The starting design is a 123-residue nanobody set against the tRNA-binding domain of the phenylalanine–tRNA ligase beta subunit from Mesoplasma florum, which it meets mostly through its long CDR3 loop. All structures and outcomes here reflect how a computational model sees the interface, and none comes from an experiment.

Target sequence: SKLNTKLVIGHIEESDPIEGTKLKKTKTRIGENKYATILSTSRNIEEDKFAIVALPGAKLANGLELENREILGILSEGMFCGFNEIGLPNSVLTEDEQQDVYYIDSIYKNMDEMVGREIS

Starting nanobody: QLQLVESGGGLVQAGGSLRLSCTASGFPQGMGWFRQGPGKEREFVASIDWFSGSTYYADSVKGRFTISRDNAKNTLYLQMNSLKSEDTAVYYCAATLSPYPRNLRNREAYLYWGKGTRVTVSS

Co-folded model of the target and the binder:
């Protein structure tokens, strides 16, 4: 599979701007009572959204191997996948879509129960 | 607030060389150079992923321009050789703080921009 086994459904529960920057610091639920701090500059970060989260150790189709990264003294423990990371080449994306987080449309009544489920 | 200060622009003869510098006041994760010629849209020139060191170039400048960095000075460079009149433009330094920058050729990847430095190439 092009999508790595360390991709999970996450729920962005909190998002706070970091003063003086264009970074947002999120508290994202990635499993039963399991949370990750994820930093992002994506313009469409929004609370109460469900995203695909690449966790440390994920090997993405573009060759990136994800690891935690510290920015401004804050450890980022994952990455929100965009359209490119779920398999759409940049050639079919608008300039904005190339930078946006891909959000899972809520097609299930109990999306909270899907949090932490691995995407294959 | 991340601040970017360009320098090194000026007037140069066709075929000549010029080196641009851009000093960042923070911890950029990706940086690039864009340029805007008279009556044109701002276009990508070159970029570098600060973490990995990977570099990217517009086809129009490949083999003539070299992007590089000095991590200790937080400074980005653009060495411009074999300059042509079509290289005349205001050159802008750009940066992002994203931990995982996407597509550093894309202007929308960059959230911080310098005021620009003018390069004029005379024949």
């Amino acid at each position: 599979s092009k999508l790595n086994t360390k991709l999970v459904i996450g729920h962005i529960e909190e998002s706070d701007p970091i003063e003086g920057t264009k970074l947002k610091k999120t508290k994202t639920r990635i499993g039963e009572n399991k949370y990750a701090t994820i930093l992002s500059t994506s313009r469409n970060i929004e609370e109460d959204k469900f995203a695909i989260v690449a966790l440390p150790g994920a090997k993405l189709a573009n060759g990136l191997e994800l690891e935690n990264r510290e920015i401004l003294g804050i450890l980022s423990e994952g990455m929100f996948c965009g359209f490119n990371e779920i398999g759409l080449p940049n050639s079919v994306l608008t300039e904005d879509e190339q930078q946006d987080v891909y959000y899972i449309d809520s097609i299930y009544k109990n999306m909270d129960e899907m949090v932490g489920r691995e995407i294959s | 607030q991340l601040q970017l200060v360009e320098s090194g622009g000026g007037l140069v003869q066709a075929g000549g060389s010029l080196r641009l510098s851009c000093t960042a006041s923070g911890f950029p994760q990706g940086m690039g150079w864009f340029r805007q010629g008279p009556g044109k849209e701002r276009e990508f020139v070159a970029s570098i992923d600060w973490f990995s060191g990977s570099t990217y170039y517009a086809d129009s400048v490949k083999g003539r321009f070299t992007i590089s960095r000095d991590n200790a000075k937080n400074t980005l460079y653009l060495q411009m050789n074999s300059l042509k009149s079509e290289d005349t433009a205001v050159y802008y330094c750009a940066a992002t703080l994203s931990p995982y920058p996407r597509n550093l050729r894309n202007r929308e990847a960059y959230l911080y921009w310098g005021k620009g430095t003018r390069v004029t190439v005379s024949s």

Numbering is sequential along each chain, with no antibody scheme. The binder's Leu97 to Tyr100 lie across a largely nonpolar surface that includes the target's Leu23, Leu39, Leu66, Ile71 and Met79. The binder's Arg102 to Glu108 face a polar region around the target's Glu85, Glu95, Asp96, Gln98 and Gln99, and the end of the loop rests by the target's Lys22. Each step is made from the running best and compared with it.

The first step swaps binder tyrosine 100 to histidine, and predicted affinity is far lower. The tyrosine lies against the target's Leu64, Leu66, Arg69 and Met79 and hydrogen bonds to the Glu67 backbone. With histidine, the nanobody cannot be placed reliably. The smaller, more polar ring probably neither covers that patch nor reaches the backbone.

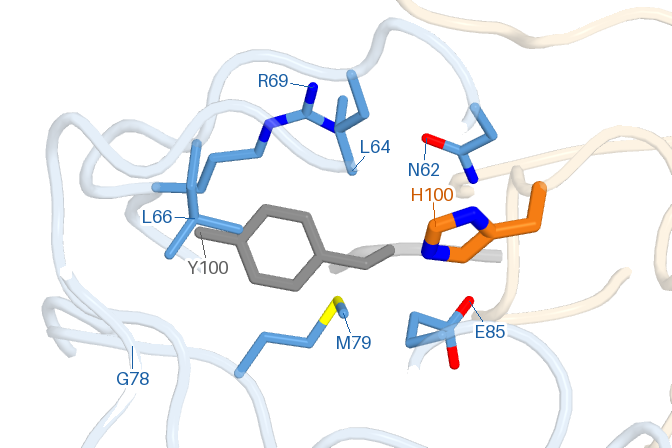
Tyrosine 100 to histidine, overlaid on the earlier pose, with the old side chain gray, the new one orange and target residues including Leu64, Leu66, Arg69 and Met79 blue. Throughout, dashed lines are the polar contacts of just the one model drawn; the text counts only contacts that most of the models share.

Changing glutamine 29 to threonine is computed to be strongly favorable. Glutamine leans on the target's Ile71, whereas threonine only grazes it, and the binder's Pro99 gains contact with the target's Ser76. A shorter side chain may let CDR3 settle more closely, though these small changes hardly explain so large a gain. Thr29 is carried forward.

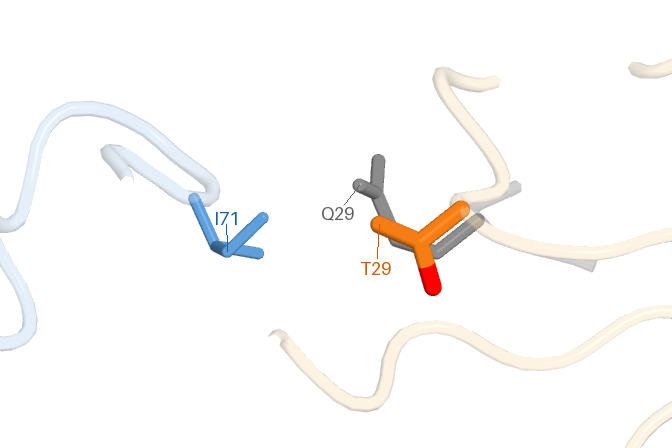
Glutamine 29 to threonine, beside the target's Ile71.

The next step pairs glutamate 108 to arginine with leucine 111 to glutamine, and is predicted to stabilize the complex. The glutamate puts a negative charge beside the target's Glu95 and Asp96, while arginine touches both and forms a salt bridge with Asp96. Binder Gln111 stays against the target's Lys22 and Thr41 but loses a backbone hydrogen bond to Lys22. Charge reversal is the likelier source of the gain, although neither swap is tested alone. Both join the running best.

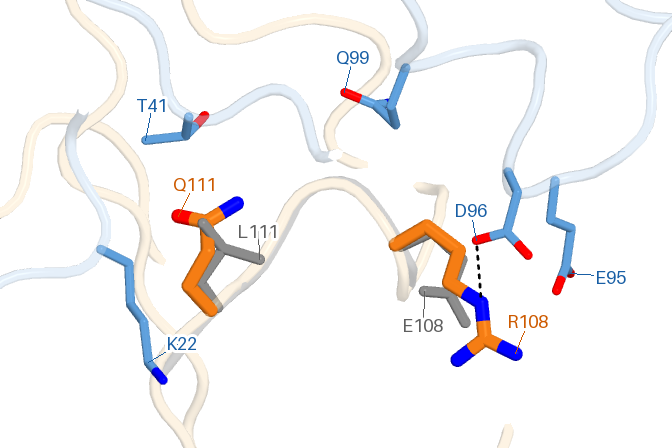
Glutamate 108 to arginine and leucine 111 to glutamine, with the target's Lys22, Thr41, Glu95 and Asp96.

With asparagine 106 to threonine and tyrosine 112 to leucine, predicted affinity is essentially unchanged. Threonine gives up hydrogen bonds to the target's Gln98 and Glu95 backbone, and leucine loses the tyrosine's hold on the target's Lys22. The binder's Arg102 regains a bond to the target's Phe80 backbone, which may compensate, or the lost contacts may be worth little. Neither swap is kept.

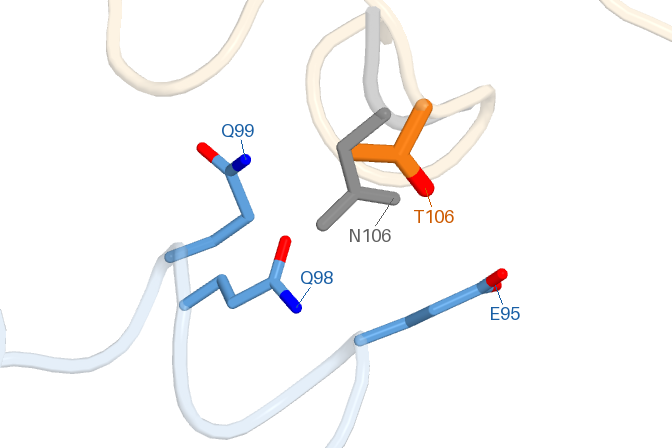
Asparagine 106 to threonine, near the target's Glu95, Gln98 and Gln99.

Threonine 96 to glutamate, together with arginine 107 to tyrosine, is predicted to destabilize the complex greatly. The arginine's salt bridge to the target's Glu95 disappears, as does the threonine's faint contact with the target's Thr41, and neither new residue finds a lasting partner. Binder Asn106 also lets go of Glu95. The lost charge pair plausibly contributes, but this step cannot divide the cost between the swaps.

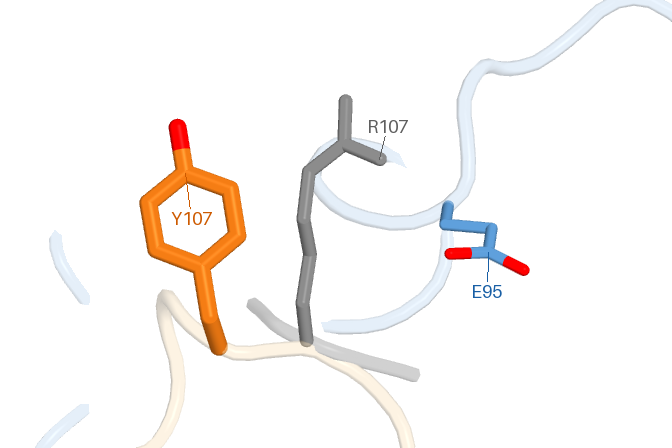
Arginine 107 to tyrosine, shown with the target's Glu95.

Swapping alanine 109 to asparagine is computed to be highly unfavorable. Both residues merely brush the target's Gln99, so direct contacts do not explain it. Nearby, binder Arg102 loses its backbone hydrogen bond to that glutamine and binder Asn106 no longer rests against the target's Glu95, suggesting that a larger residue disturbs the loop's shape.

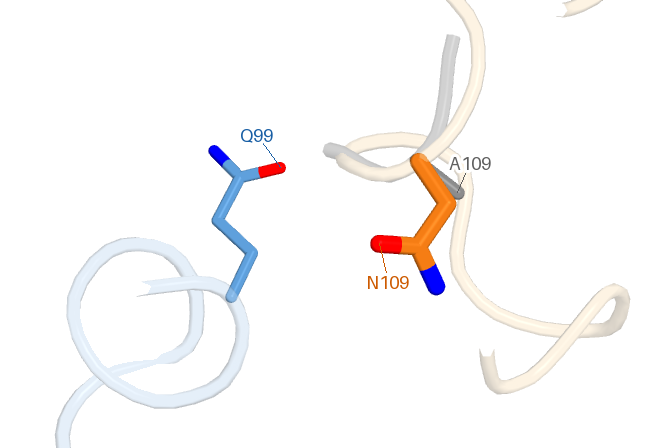
Alanine 109 to asparagine, next to the target's Gln99.

When the swap is arginine 102 to asparagine, predicted affinity is higher. Arginine touches the target's Met79, forms a salt bridge with its Glu85 and hydrogen bonds with its Gln99. Asparagine gives up Met79 and Glu85, keeps the backbone bond to Gln99 and also bonds to that residue's side chain. Elsewhere, binder Asn103 gains a hydrogen bond to the target's Asn84. A compact amide may fit this polar spot well enough to outweigh a salt bridge, which is costly to form when a long, flexible side chain must shed water and hold still. Asn102 is kept.

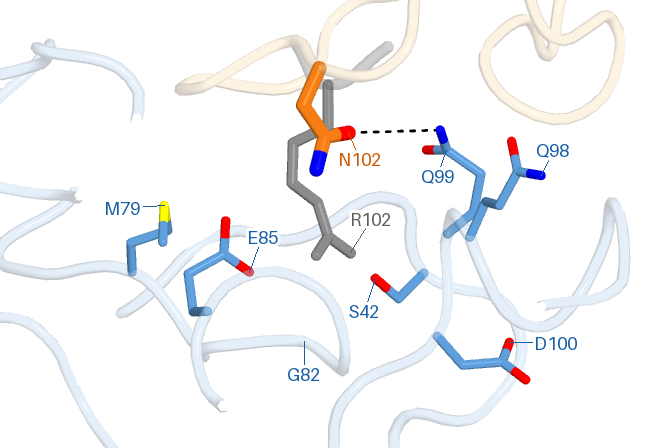
Arginine 102 to asparagine, among the target's Met79, Glu85, Gln98 and Gln99.

Phenylalanine 51 to arginine is predicted to destabilize the complex severely. The ring lies against the target's Arg69, so the swap puts one positive charge beside another. The new arginine does hydrogen bond to the target's Glu70 backbone, but the pose shifts, probably in response to the repulsion.

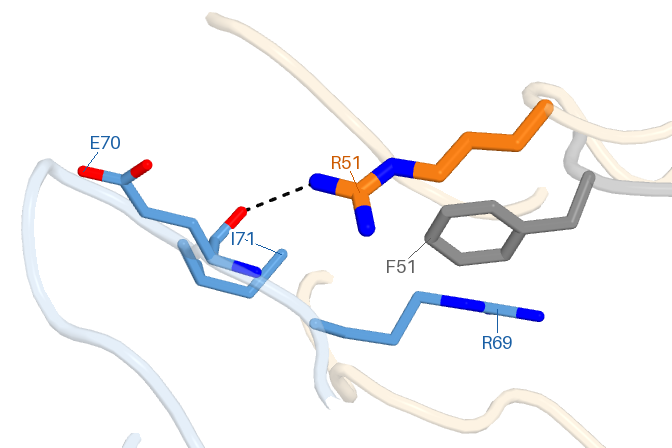
Phenylalanine 51 to arginine, by the target's Arg69, Glu70 and Ile71.

Taking arginine 107 to alanine lowers predicted affinity. Alanine cannot reach the target's Glu95, so both the salt bridge and the surface contact go, and hydrogen bonds rearrange elsewhere. As a single swap, this is cleaner evidence that the arginine is useful.

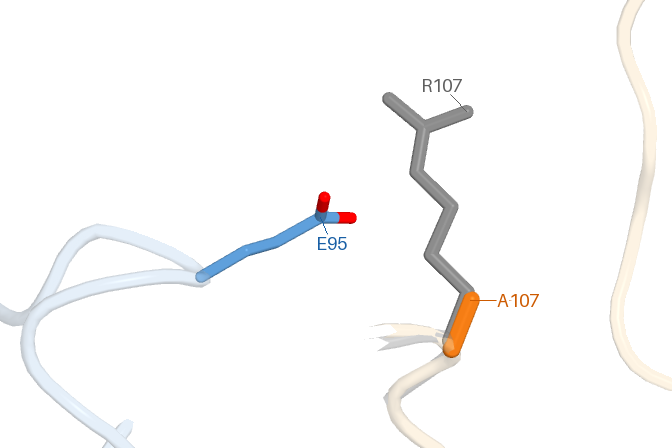
Arginine 107 to alanine, opposite the target's Glu95.

A step from phenylalanine 51 to aspartate is computed to be unfavorable. An acid might be expected to pair with the target's Arg69, but aspartate hardly reaches it and forms no salt bridge. Since both charges fare worse than phenylalanine, the position seems to benefit from a broad ring lying along the target's arginine.

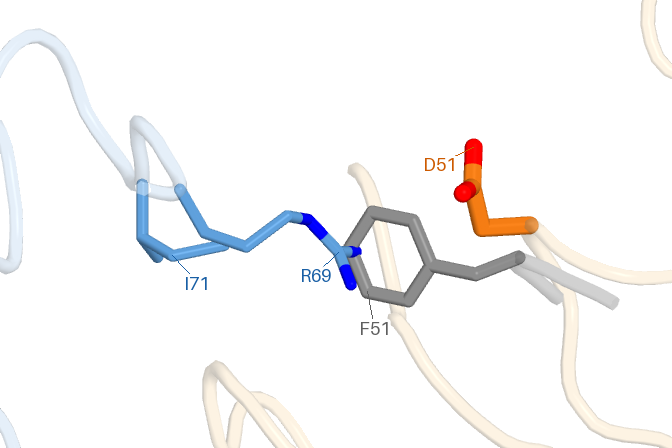
Phenylalanine 51 to aspartate, with the target's Arg69 and Ile71.

For leucine 97 to phenylalanine, predicted affinity is much lower. Leucine sits against the target's Leu23, whereas the ring only skims the target's Leu23, Thr41, Ile71 and Leu72. Binder Gln1 also loses its contacts with the target's Gly20. Both side chains are hydrophobic, so shape is the likely problem.

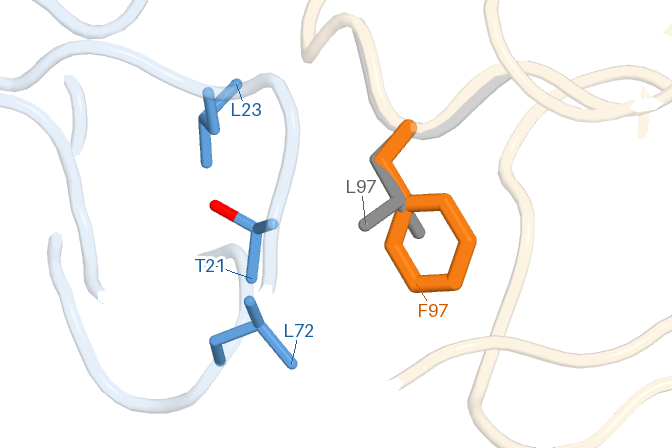
Leucine 97 to phenylalanine, near the target's Thr21, Leu23 and Leu72.

Changing proline 99 to glutamate is computed to be very unfavorable. Proline nestles among the target's Leu39, Ile71 and Ser76, with a backbone hydrogen bond to the target's Arg69. The variant has no dependable binding mode, perhaps because it pushes a charge into a mostly nonpolar site while loosening the loop.

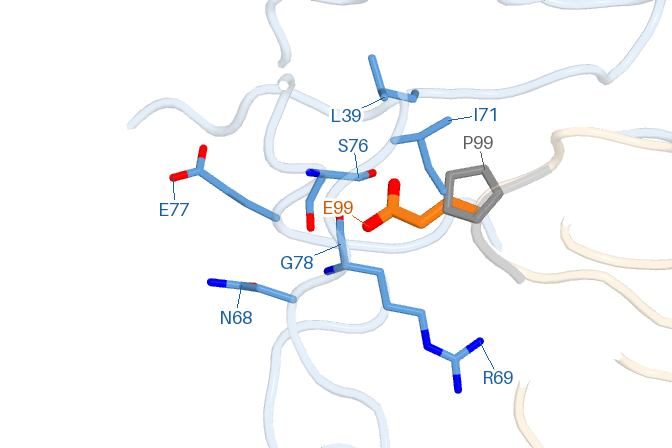
Proline 99 to glutamate, overlaid on the earlier pose, with the target's Leu39, Arg69, Ile71 and Ser76.

At the same position, proline 99 to tryptophan is predicted to destabilize the complex sharply. Again no convincing placement emerges to replace the proline's contacts. Nonpolar character alone is apparently insufficient, and the two variants together point to proline's compact size and constrained backbone.

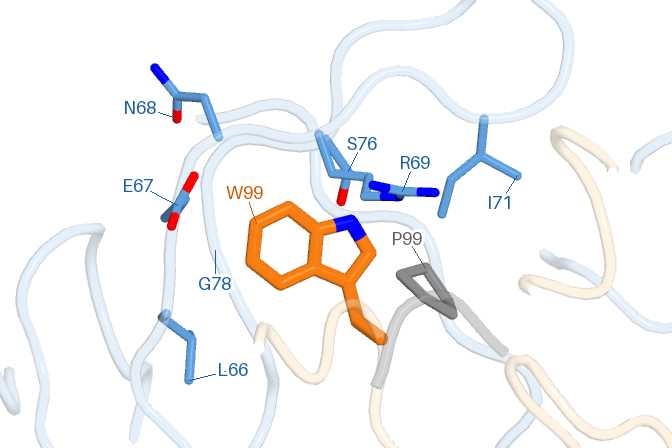
Proline 99 to tryptophan, among the target's Leu66, Arg69, Ile71 and Ser76.

With proline 101 to tyrosine, predicted affinity is far lower. This proline makes only glancing contact with the target's Arg69, yet the variant's pose is uncertain. Lost contacts cannot account for that. The proline may hold its neighbors in position, or the tyrosine may simply lack room.

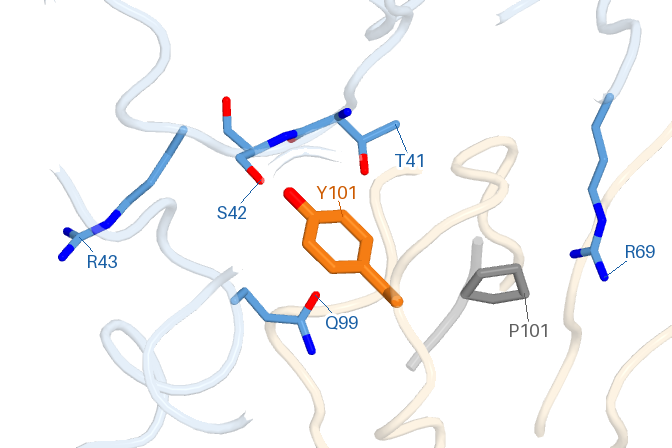
Proline 101 to tyrosine, overlaid on the earlier pose, near the target's Thr41, Ser42, Arg43 and Arg69.

Combining arginine 107 to tyrosine with alanine 109 to leucine is computed to be strongly unfavorable. Tyrosine trades the salt bridge with the target's Glu95 for a hydrogen bond, and leucine makes fuller contact with the target's Gln99. Further off, binder Pro99 leaves the target's Ser76, and binder Asn102 loses a hydrogen bond to Gln99. The added bulk may buy local contact at the expense of the loop's overall fit.

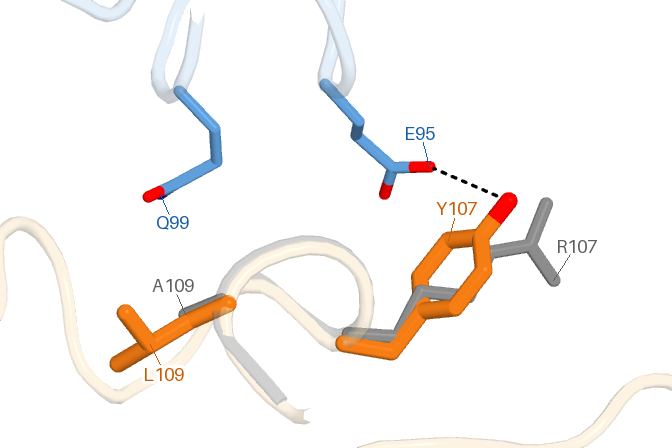
Arginine 107 to tyrosine and alanine 109 to leucine, with the target's Glu95 and Gln99.

Tyrosine 100 to isoleucine plus alanine 109 to aspartate gives much lower predicted affinity, and the model cannot settle on a pose. Isoleucine lacks the ring that covers the target's Leu66, Arg69 and Met79, and the hydroxyl that can reach its Glu67 backbone. Aspartate adds size and charge near the target's acidic helix. Either swap could be responsible.

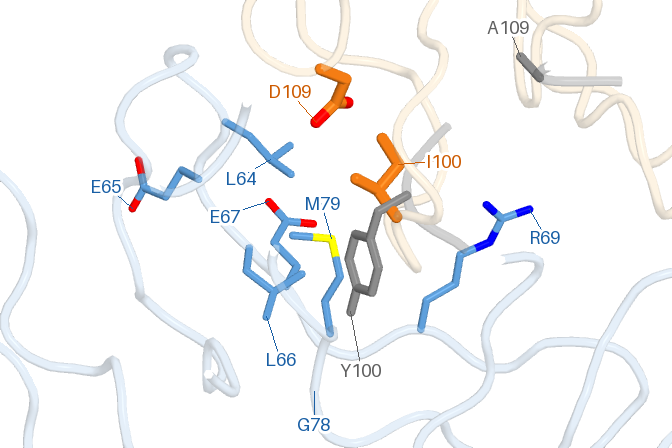
Tyrosine 100 to isoleucine and alanine 109 to aspartate, with the target's Leu66, Glu67, Arg69 and Met79 drawn.

On its own, arginine 107 to tyrosine is predicted to destabilize the complex. The ring still rests on the target's Glu95 but forms no salt bridge, and it fares much as alanine does, so charge appears to be what counts. The penalty is milder than in either paired step containing this swap. That suggests binder Leu109 adds a cost of its own, and perhaps Glu96 too, though the latter is tested on an earlier running best.

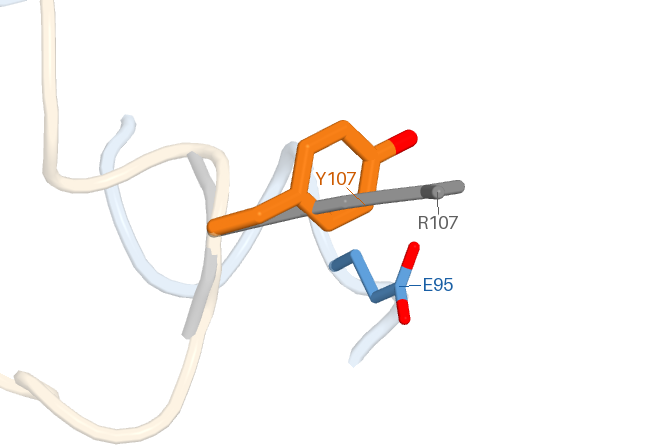
Arginine 107 to tyrosine, beside the target's Glu95.

The best design overall carries glutamine 29 to threonine, arginine 102 to asparagine, glutamate 108 to arginine and leucine 111 to glutamine. Its predicted affinity is far higher than the starting design's, and its interface is modelled with confidence.

Final sequence: QLQLVESGGGLVQAGGSLRLSCTASGFPTGMGWFRQGPGKEREFVASIDWFSGSTYYADSVKGRFTISRDNAKNTLYLQMNSLKSEDTAVYYCAATLSPYPNNLRNRRAYQYWGKGTRVTVSS

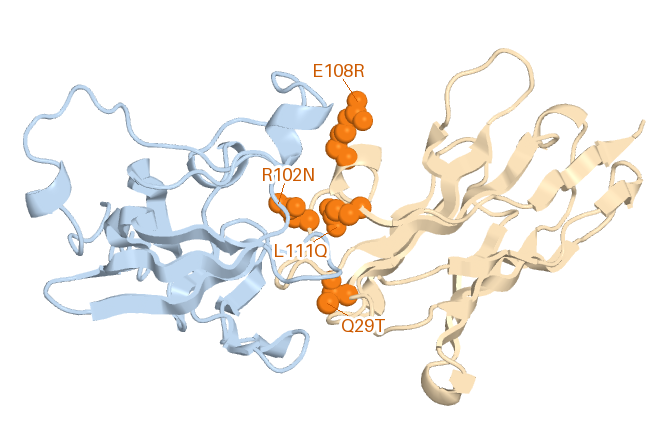
The whole final complex, with the target pale blue, the binder pale orange and the side chains that differ from the start as orange spheres.

Against this target, the predictions favor a closely fitted, mostly nonpolar core. Binder Leu97 meets the target's Leu23, binder Pro99 meets its Leu39 and Ile71, and binder Tyr100 spans its Leu66, Arg69 and Met79. The binder's Pro101 probably supports that stretch, and its Phe51 lays a neutral ring along the target's Arg69. On the polar side, they favor arginines at binder positions 107 and 108 facing the target's Glu95 and Asp96, and a short amide at binder position 102 facing the target's Gln99. Small side chains suit binder positions 29 and 109, while 106 and 112 appear more tolerant. The predictions argue against a charge at binder position 51, extra bulk at 97 or 109, an acid facing the acidic helix, and replacements in the binder's Pro99–Tyr100–Pro101 segment.